# Variants of an antibody Fv against a PRC-barrel

The target, a PRC-barrel from Euryarchaeota: MKNQITDLIGLKIYSENGMFIGEVDDIILDIDSKRIDALAVGKLNPEVMEIKSHKGVKIPYRLVKSISDVIVIRHIPHMFRNEGEL

The starting Fv: VH: EVQLVESGGGLVQPGGSLRLSCAASGFTFSNYDMNWVRQAPGKGLEWVGEIQNEFNGYTTHYAESVKGRFTISRDDSKNSLYLQMNSLKTEDTAVYYCARIVFTFNKDGYLYFSFDPWGQGTTVTVSS VL: DIVMTQTPLSLSVTPGQPASISCKSSQSIDPDLSDLYFNWVLQKPGQSPQRLIYEVSNRASGVPDRFSGSGSGTDFTLKISRVEAEDVGVYYCMQVYDKSTFGQGTKLEIK

Predicted starting complex, target first:
């Protein structure tokens, strides 16, 4: 019950250095492997990147370090404020 | 148009000094980590160093071959990147490129990092 | 530091034939992130380097679909399904993770 995939929706994602990334709004599955491929983030923190298209971005699930009341992802070198390209 | 233009190359004697500049246009320069890459005549590409953006505290890193002799700086108000080269050696003879690290998302929404664009290069010749 | 090793260092290819370039990193310092930072760069004769492939397999704007990249971890491959005269130049693999490093380059020539 408390370990369902849908329990990830709405969780906040932080990098392990404390940077707020955004909130999970959907889950991308790899149908063939039956595994989570990515976390979809519809509204990225503007301090990371301002996205003008509103399509959202995908954080590869392999970057997740821990899941509790928040999701913590690995530190991503060079991940900083940038002009987005979608 | 996103563009990088290097300048300041020339002929210098061993032990001398030279300062290279890279003028940026077409993007918000202060948002990006910047790099210097060189290419000795007939050789491959060699990373020289980086200076990180304002949000990463302007941290610098250098290749071992230039550490202590080269200093990277930037002036975000002038959209300019600099390479101060001191105690030059004949092996520093190369074309010097500046390049921007791009953090962005592909068409499918996945993040990636690359050098884009590259400048046209400026030639430094160190000889007696 | 990560050492990037390309093979072969030189390729001479008949137009229309395939080509393949291998790149191995000495160690994946961060195997979960390496793919995000892996790139192929092309330097055509007399030109600056230019981005060819990013994130292992994604073609940069204007790159023909005969170019493809694959691999993960420490082993990466660039393939050209049918080499054309415009493909001549030096191909570099590179990573931009911490201290950027380049392969030695692979010179592609037409027979």
């Amino acid at each position: 019950m408390k370990n369902q995939i849908t329990d990830l929706i709405g969780l906040k994602i932080y990098s392990e250095n404390g940077m707020f990334i955004g909130e999970v709004d959907d889950i991308i599955l790899d149908i063939d492997s039956k595994r989570i491929d990515a976390l979809a983030v519809g509204k990225l923190n503007p301090e990371v990147m301002e996205i003008k298209s509103h399509k959202g971005v995908k954080i590869p699930y392999r970057l997740v370090k821990s899941i509790s009341d928040v999701i913590v992802i690995r530190h991503i070198p060079h991940m900083f404020r940038n002009e987005g390209e979608l | 148009e996103v563009q990088l233009v290097e300048s300041g190359g020339g002929l210098v004697q061993p032990g001398g000094s030279l300062r290279l500049s890279c003028a940026a246009s077409g993007f918000t320069f202060s948002n990006y980590d910047m790099n210097w890459v060189r290419q000795a005549p007939g050789k491959g590409l060699e990373w020289v160093g980086e200076i990180q953006n304002e949000f990463n505290g302007y941290t610098t890193h250098y290749a071992e071959s230039v550490k202590g002799r080269f200093t990277i700086s930037r002036d975000d108000s002038k959209n300019s990147l600099y390479l101060q080269m001191n105690s030059l050696k004949t092996e520093d003879t190369a074309v010097y490129y500046c390049a921007r690290i791009v953090f962005t998302f592909n068409k499918d929404g996945y993040l990636y990092f690359s050098f884009d664009p590259w400048g046209q290069g400026t030639t430094v010749t160190v000889s007696s | 530091d990560i050492v990037m090793t390309q093979t072969p260092l030189s390729l001479s290819v008949t137009p229309g034939q395939p080509a393949s370039i291998s790149c191995k990193s000495s160690q994946s310092i961060d195997p979960d992130l390496s793919d995000l930072y892996f790139n192929w760069v092309l330097q055509k004769p007399g030109q600056s380097p230019q981005r060819l492939i990013y994130e292992v397999s994604n073609r940069a704007s204007g790159v023909p679909d005969r170019f493809s990249g694959s691999g993960s971890g420490t082993d990466f491959t660039l393939k050209i399904s049918r080499v054309e005269a415009e493909d001549v130049g030096v191909y570099y693999c590179m990573q931009v993770y911490d201290k950027s490093t380049f392969g030695q380059g692979t010179k592609l020539e037409i027979k």

Numbering is sequential along each chain, with no antibody scheme applied. Every structure and effect on binding below came from computation rather than experiment.

The site centred on target residues R74 to E85. The heavy-chain CDR-H3 loop lay against this stretch and extended to the target's L44, M49, V57 and K58, while the light chain met target R62, L63, R74, P77 and H78.

## Heavy-chain T104->N

With heavy-chain T104->N present, the Fv's predicted hold on the target tightened. In CDR-H3, threonine had hydrogen-bonded to the backbone of target E85, whereas asparagine rested against target M49. Contact there may be worth more than a bond to the probably mobile end of the target. This variant became the running best.

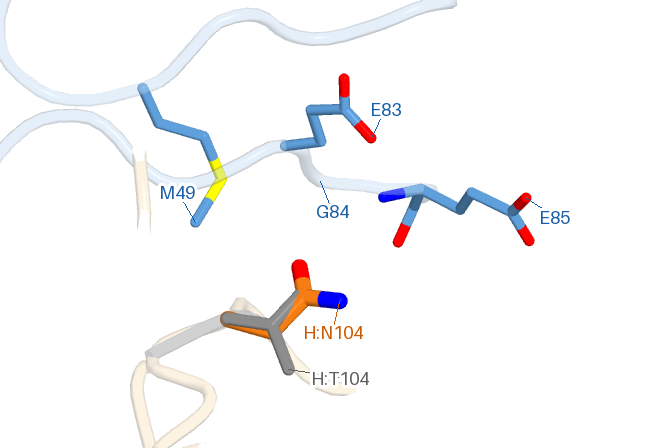
Heavy-chain T104->N near target M49, E83, G84 and E85, with the old side chain gray, the new one orange and target residues blue. In every panel, a dashed line is a polar contact in that particular model; the discussion ignores those that don't recur across predictions.

## Light-chain L33->E

Under light-chain L33->E, computed affinity fell. The CDR-L1 leucine had lain against target L63 and R74, but glutamate found no lasting partner. The salt bridge from light-chain D30 to target R74 also went, as did the hydrogen bond from light-chain Y37 to the target P77 backbone. A charge probably suited this greasy spot poorly, and leucine stayed.

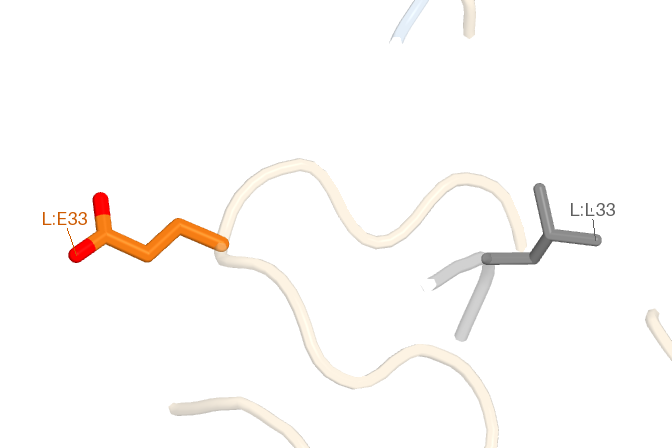
Light-chain L33->E, with the old binder overlaid on the new pose and no target residue near enough to draw.

## Heavy-chain N31->S

In terms of predicted binding, heavy-chain N31->S was neither a gain nor a loss against the running best. The CDR-H1 asparagine had leaned on target R81, while the shorter serine only grazed target F80, R81 and N82. The original contact apparently mattered little. The change was not kept.

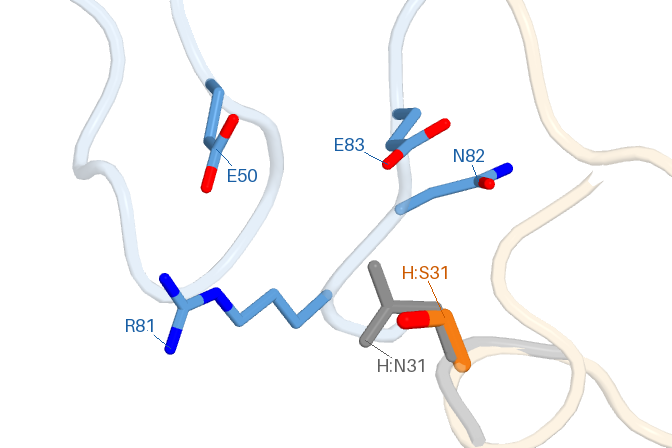
Heavy-chain N31->S beside target E50, R81, N82 and E83.

## Heavy-chain F103->A

In this model, heavy-chain F103->A appeared to leave the Fv no better or worse at binding. Removing the CDR-H3 ring gave up target V48, M49, M79 and F80, although contact with target N82, including a backbone hydrogen bond, survived. Heavy-chain F55 picked up target M19, which may have compensated. Phenylalanine was retained.

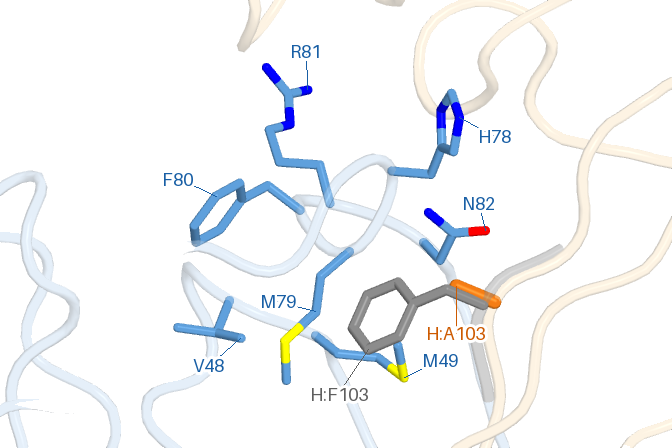
Heavy-chain F103->A among target V48, M49 and H78 to N82.

## Heavy-chain L111->P

According to the prediction, the heavy-chain L111->P variant bound better than the running best. Leucine had only skimmed target K58, I59, I76 and M79. Proline settled against target P60, though heavy-chain F55 let go of target R81. Because proline restricts the backbone, it may also have steadied CDR-H3 beside the target strand. The change was carried forward.

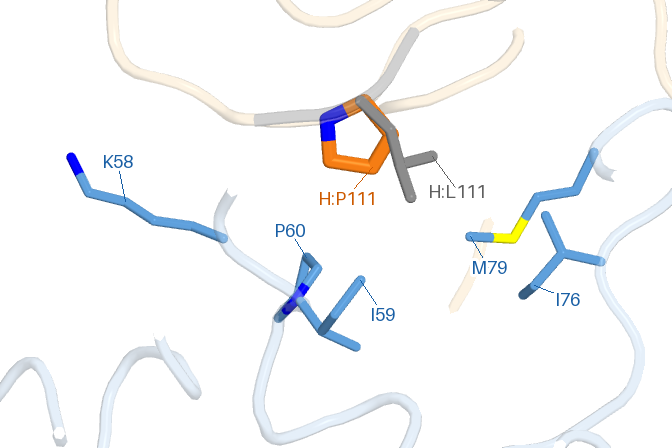
Heavy-chain L111->P with target K58, I59, P60, I76 and M79.

## Heavy-chain Y112->V

Once heavy-chain Y112->V was present, the modelled hold loosened sharply. Neither side chain made sustained contact with the target, yet heavy-chain P111 came away from target P60, and heavy-chain T28 lost its hydrogen bond to target E83. Tyrosine plausibly supported the shape of CDR-H3 in a way that a small, branched valine could not. The variant was dropped.

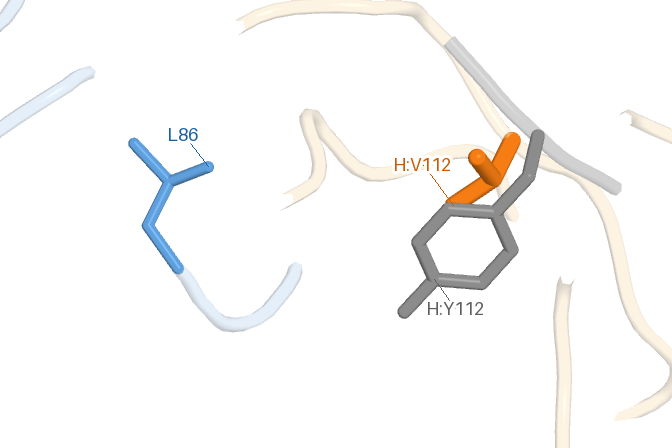
Heavy-chain Y112->V, shown with target L86.

## Heavy-chain F103->H + D108->I

Under heavy-chain F103->H + D108->I, predicted affinity moved far downward. Histidine kept target M49 and M79 and hydrogen-bonded to the latter's backbone, but lost target V48. Isoleucine preserved the aspartate's backbone bond to target K58. A polar ring among methionines may have been costly, but either change could have been responsible, and neither was kept.

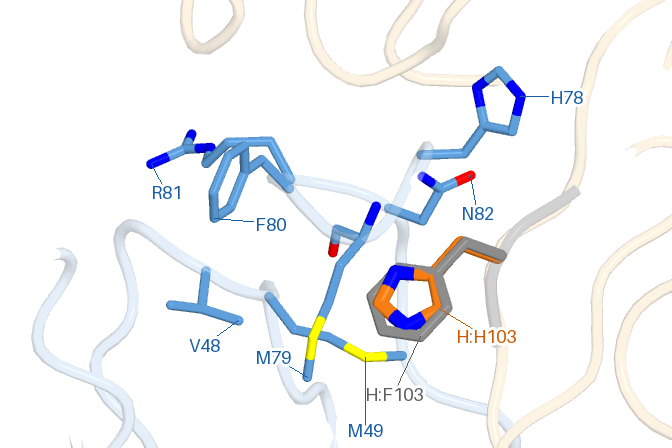
Heavy-chain F103->H amid target V48, M49 and H78 to N82.

## Heavy-chain F113->L + light-chain V96->I

For computed binding, heavy-chain F113->L + light-chain V96->I was an improvement over the running best. Phenylalanine had covered target I76, H78 and M79, of which leucine kept only H78. In CDR-L3, isoleucine merely brushed that histidine, without valine's backbone hydrogen bond.

Elsewhere, heavy-chain D33, F55 and F105 gained packing against target H78, R81 and I51 respectively, while contacts with target V48, A38 and P77 were lost. The loops may have reseated more favorably, but neither change can be credited alone. Both were carried forward.

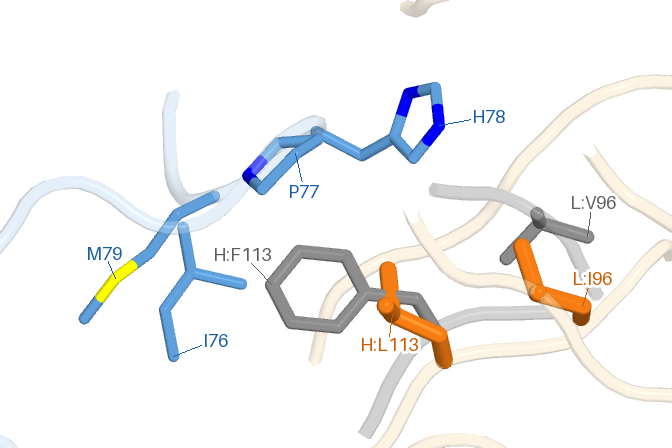
Heavy-chain F113->L + light-chain V96->I around target I76, P77, H78 and M79.

## Heavy-chain N31->W + Y110->M

Heavy-chain N31->W + Y110->M appeared to leave the modelled Fv worse at binding. Tryptophan traded target R81 for N82 and E83. Methionine kept target K58 and reached P60, but could not replace the tyrosine's hydrogen bond to target D37. That loss is a plausible cause, though it was not tested separately. The pair was set aside.

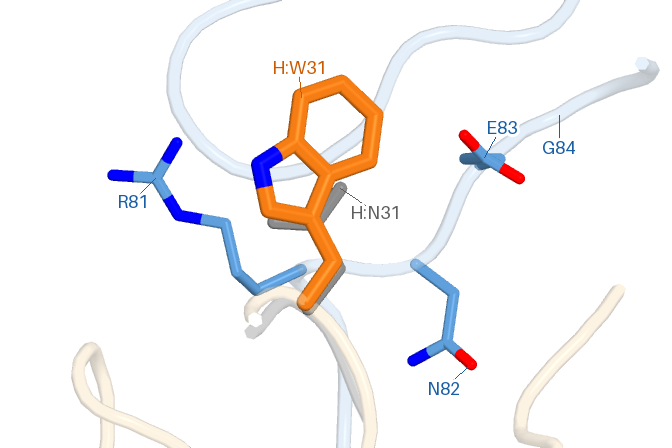
Heavy-chain N31->W next to target R81, N82, E83 and G84.

## Light-chain D98->Q

The light-chain D98->Q variant was predicted to bind about as well as the running best. Both residues made only glancing contact with target P77, so the charge at this CDR-L3 position seemed unimportant. Heavy-chain N31 also slipped off target R81 without evident cost. Aspartate remained.

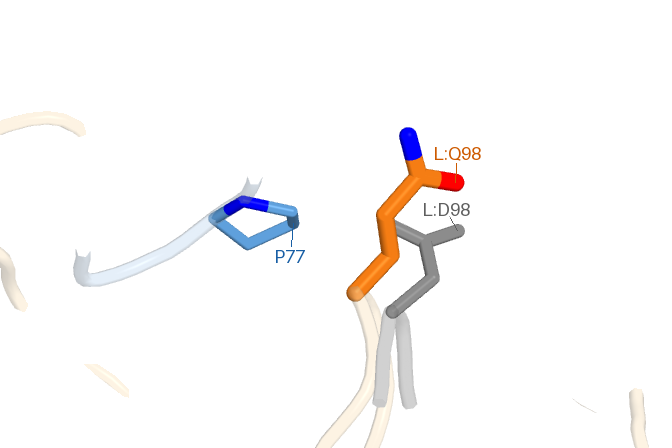
Light-chain D98->Q alongside target P77.

## Heavy-chain V102->L + F103->L

With heavy-chain V102->L + F103->L in place, the predicted hold became much looser. Position 102 stayed at the fringe, near target N82. Leucine at 103 retained target M49, M79 and the backbone bond to N82, but lost H78 and F80, suggesting that it filled the ring's space poorly. Neither change was adopted.

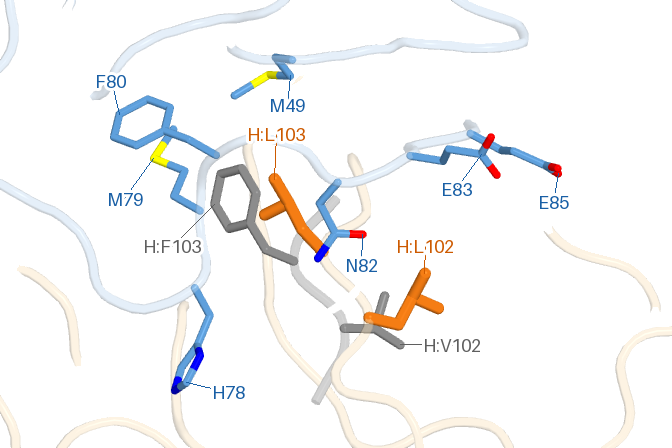
Heavy-chain V102->L + F103->L with target M49, H78, M79, F80, N82, E83 and E85.

## Heavy-chain N31->Y

Under heavy-chain N31->Y, computed affinity hardly moved. Tyrosine kept target R81 and spread onto N82 and E83, and light-chain Y97 gained a backbone hydrogen bond to target H78. As with serine, altering the contact at this edge seemed to make little difference, and asparagine stayed.

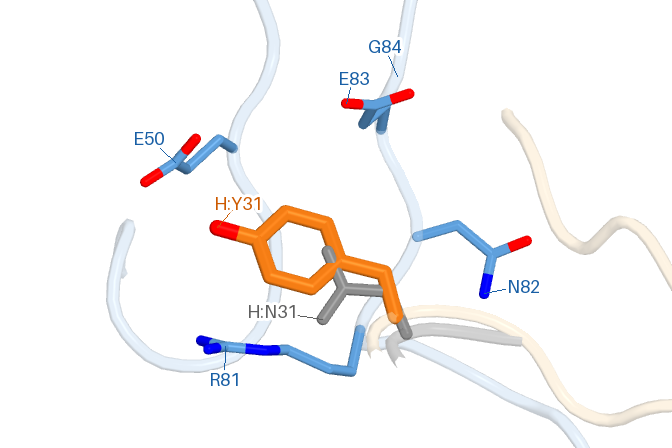
Heavy-chain N31->Y near target E50 and R81 to G84.

## Heavy-chain F103->L

In predicted binding, heavy-chain F103->L alone was a large step backward from the running best. Leucine still met target M49 and M79, but lost H78, F80 and the backbone bond to N82. The penalty therefore did not require the neighbouring change at 102, and hydrophobicity alone apparently could not stand in for a flat ring. The change was rejected.

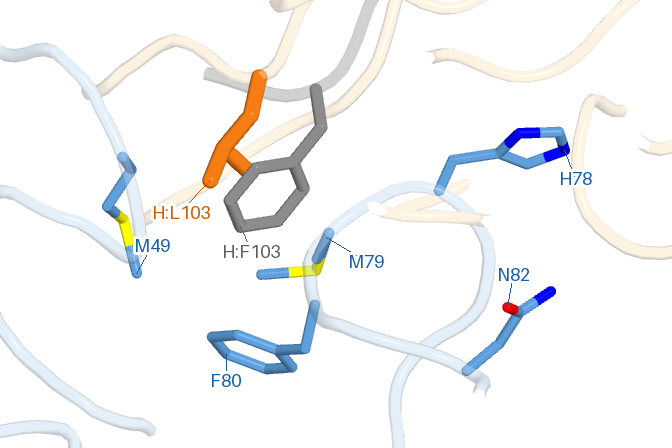
Heavy-chain F103->L among target M49, H78, M79, F80 and N82.

## Heavy-chain F103->T + K107->D

In the model, heavy-chain F103->T + K107->D left the Fv far worse at binding. Threonine hydrogen-bonded to target N82 and the backbones of H78 and M79, but lacked the ring's packing against H78 and F80. Aspartate lost the lysine's backbone bond to target K55. New hydrogen bonds elsewhere, to target R81 and E85, did not rescue the variant. Either change may have carried the cost, and both were discarded.

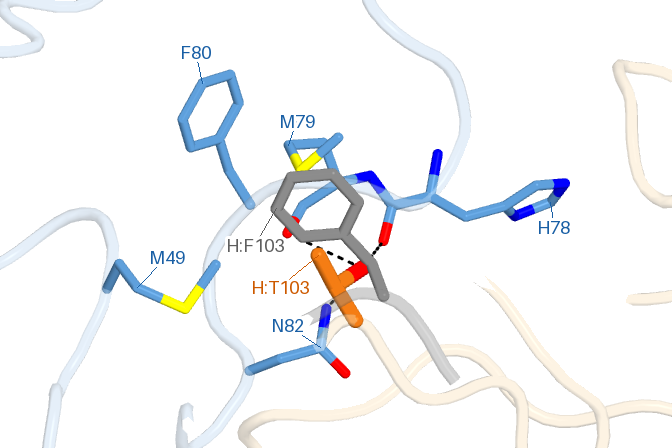
Heavy-chain F103->T facing target M49, H78, M79, F80 and N82.

## Heavy-chain F103->A in the later background

According to the prediction, this heavy-chain F103->A variant bound worse than the running best. Alanine held only target M79, the pose shifted, and heavy-chain N31 and Y32 lost their packing against target R81 and N82. Heavy-chain P111 and L113 closed in on target M79 without making up the difference, so phenylalanine stayed.

The same change had been neutral earlier. Perhaps heavy-chain F113, which then also covered target H78 and M79, had made the ring dispensable, although the backgrounds differed elsewhere too. The contacts do not explain why alanine cost less than leucine.

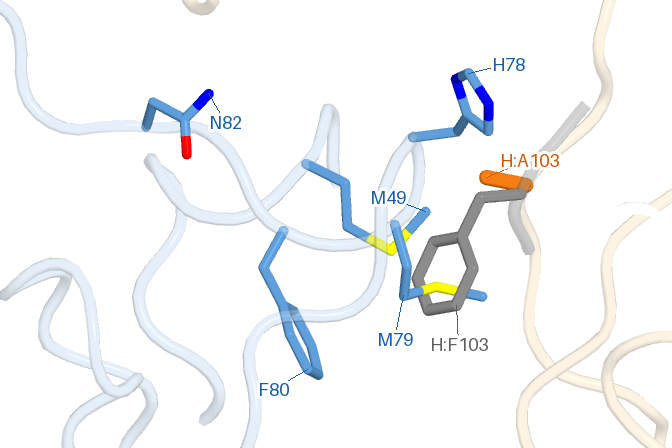
Heavy-chain F103->A with target M49, H78, M79, F80 and N82.

## The overall best and what this target wants

The best design combined heavy-chain T104->N + L111->P + F113->L with light-chain V96->I. It was predicted to bind far better than the start, with a confidently modelled interface.

Its sequence: VH: EVQLVESGGGLVQPGGSLRLSCAASGFTFSNYDMNWVRQAPGKGLEWVGEIQNEFNGYTTHYAESVKGRFTISRDDSKNSLYLQMNSLKTEDTAVYYCARIVFNFNKDGYPYLSFDPWGQGTTVTVSS VL: DIVMTQTPLSLSVTPGQPASISCKSSQSIDPDLSDLYFNWVLQKPGQSPQRLIYEVSNRASGVPDRFSGSGSGTDFTLKISRVEAEDVGVYYCMQIYDKSTFGQGTKLEIK

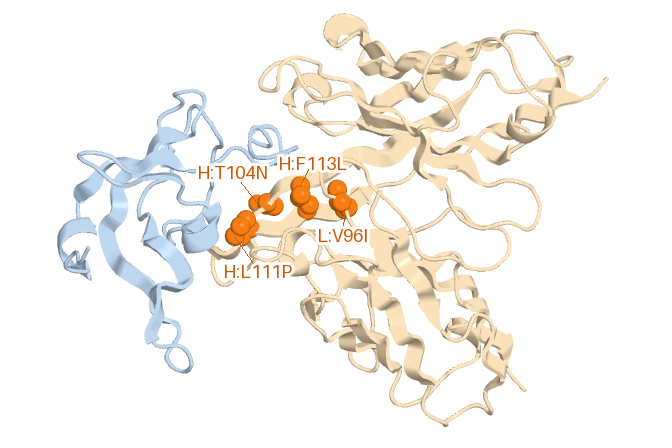
The whole final complex, with the target pale blue, the binder pale orange and side chains that differ from the start as orange spheres.

The predictions favored an interface carried largely by CDR-H3. Heavy-chain F103 spanned target M49 and H78 to F80, and heavy-chain F105 covered the hydrophobic patch of target L44, M49, I51 and V57. Asparagine was preferred at heavy-chain 104 and proline at 111, with backbone hydrogen bonds from 107 to 109 fastening the loop to target K55 and K58. Target H78 sat among heavy-chain D33 and E50, which hydrogen-bonded to it, and the aliphatic I101 and L113. That leucine was favored together with light-chain I96.

On the light chain, the models favored a nonpolar residue at 33 against target L63, beside the acidic D30 that paired with target R74. Heavy-chain 31 tolerated serine or tyrosine, and light-chain 98 glutamine, without predicted gain.

The predictions argued against an acid at light-chain 33, against replacing heavy-chain F103 in the final background, and, less certainly, against giving up the bond from heavy-chain Y110 to target D37. They also favored keeping tyrosine at heavy-chain 112, even though it had no steady contact with the target.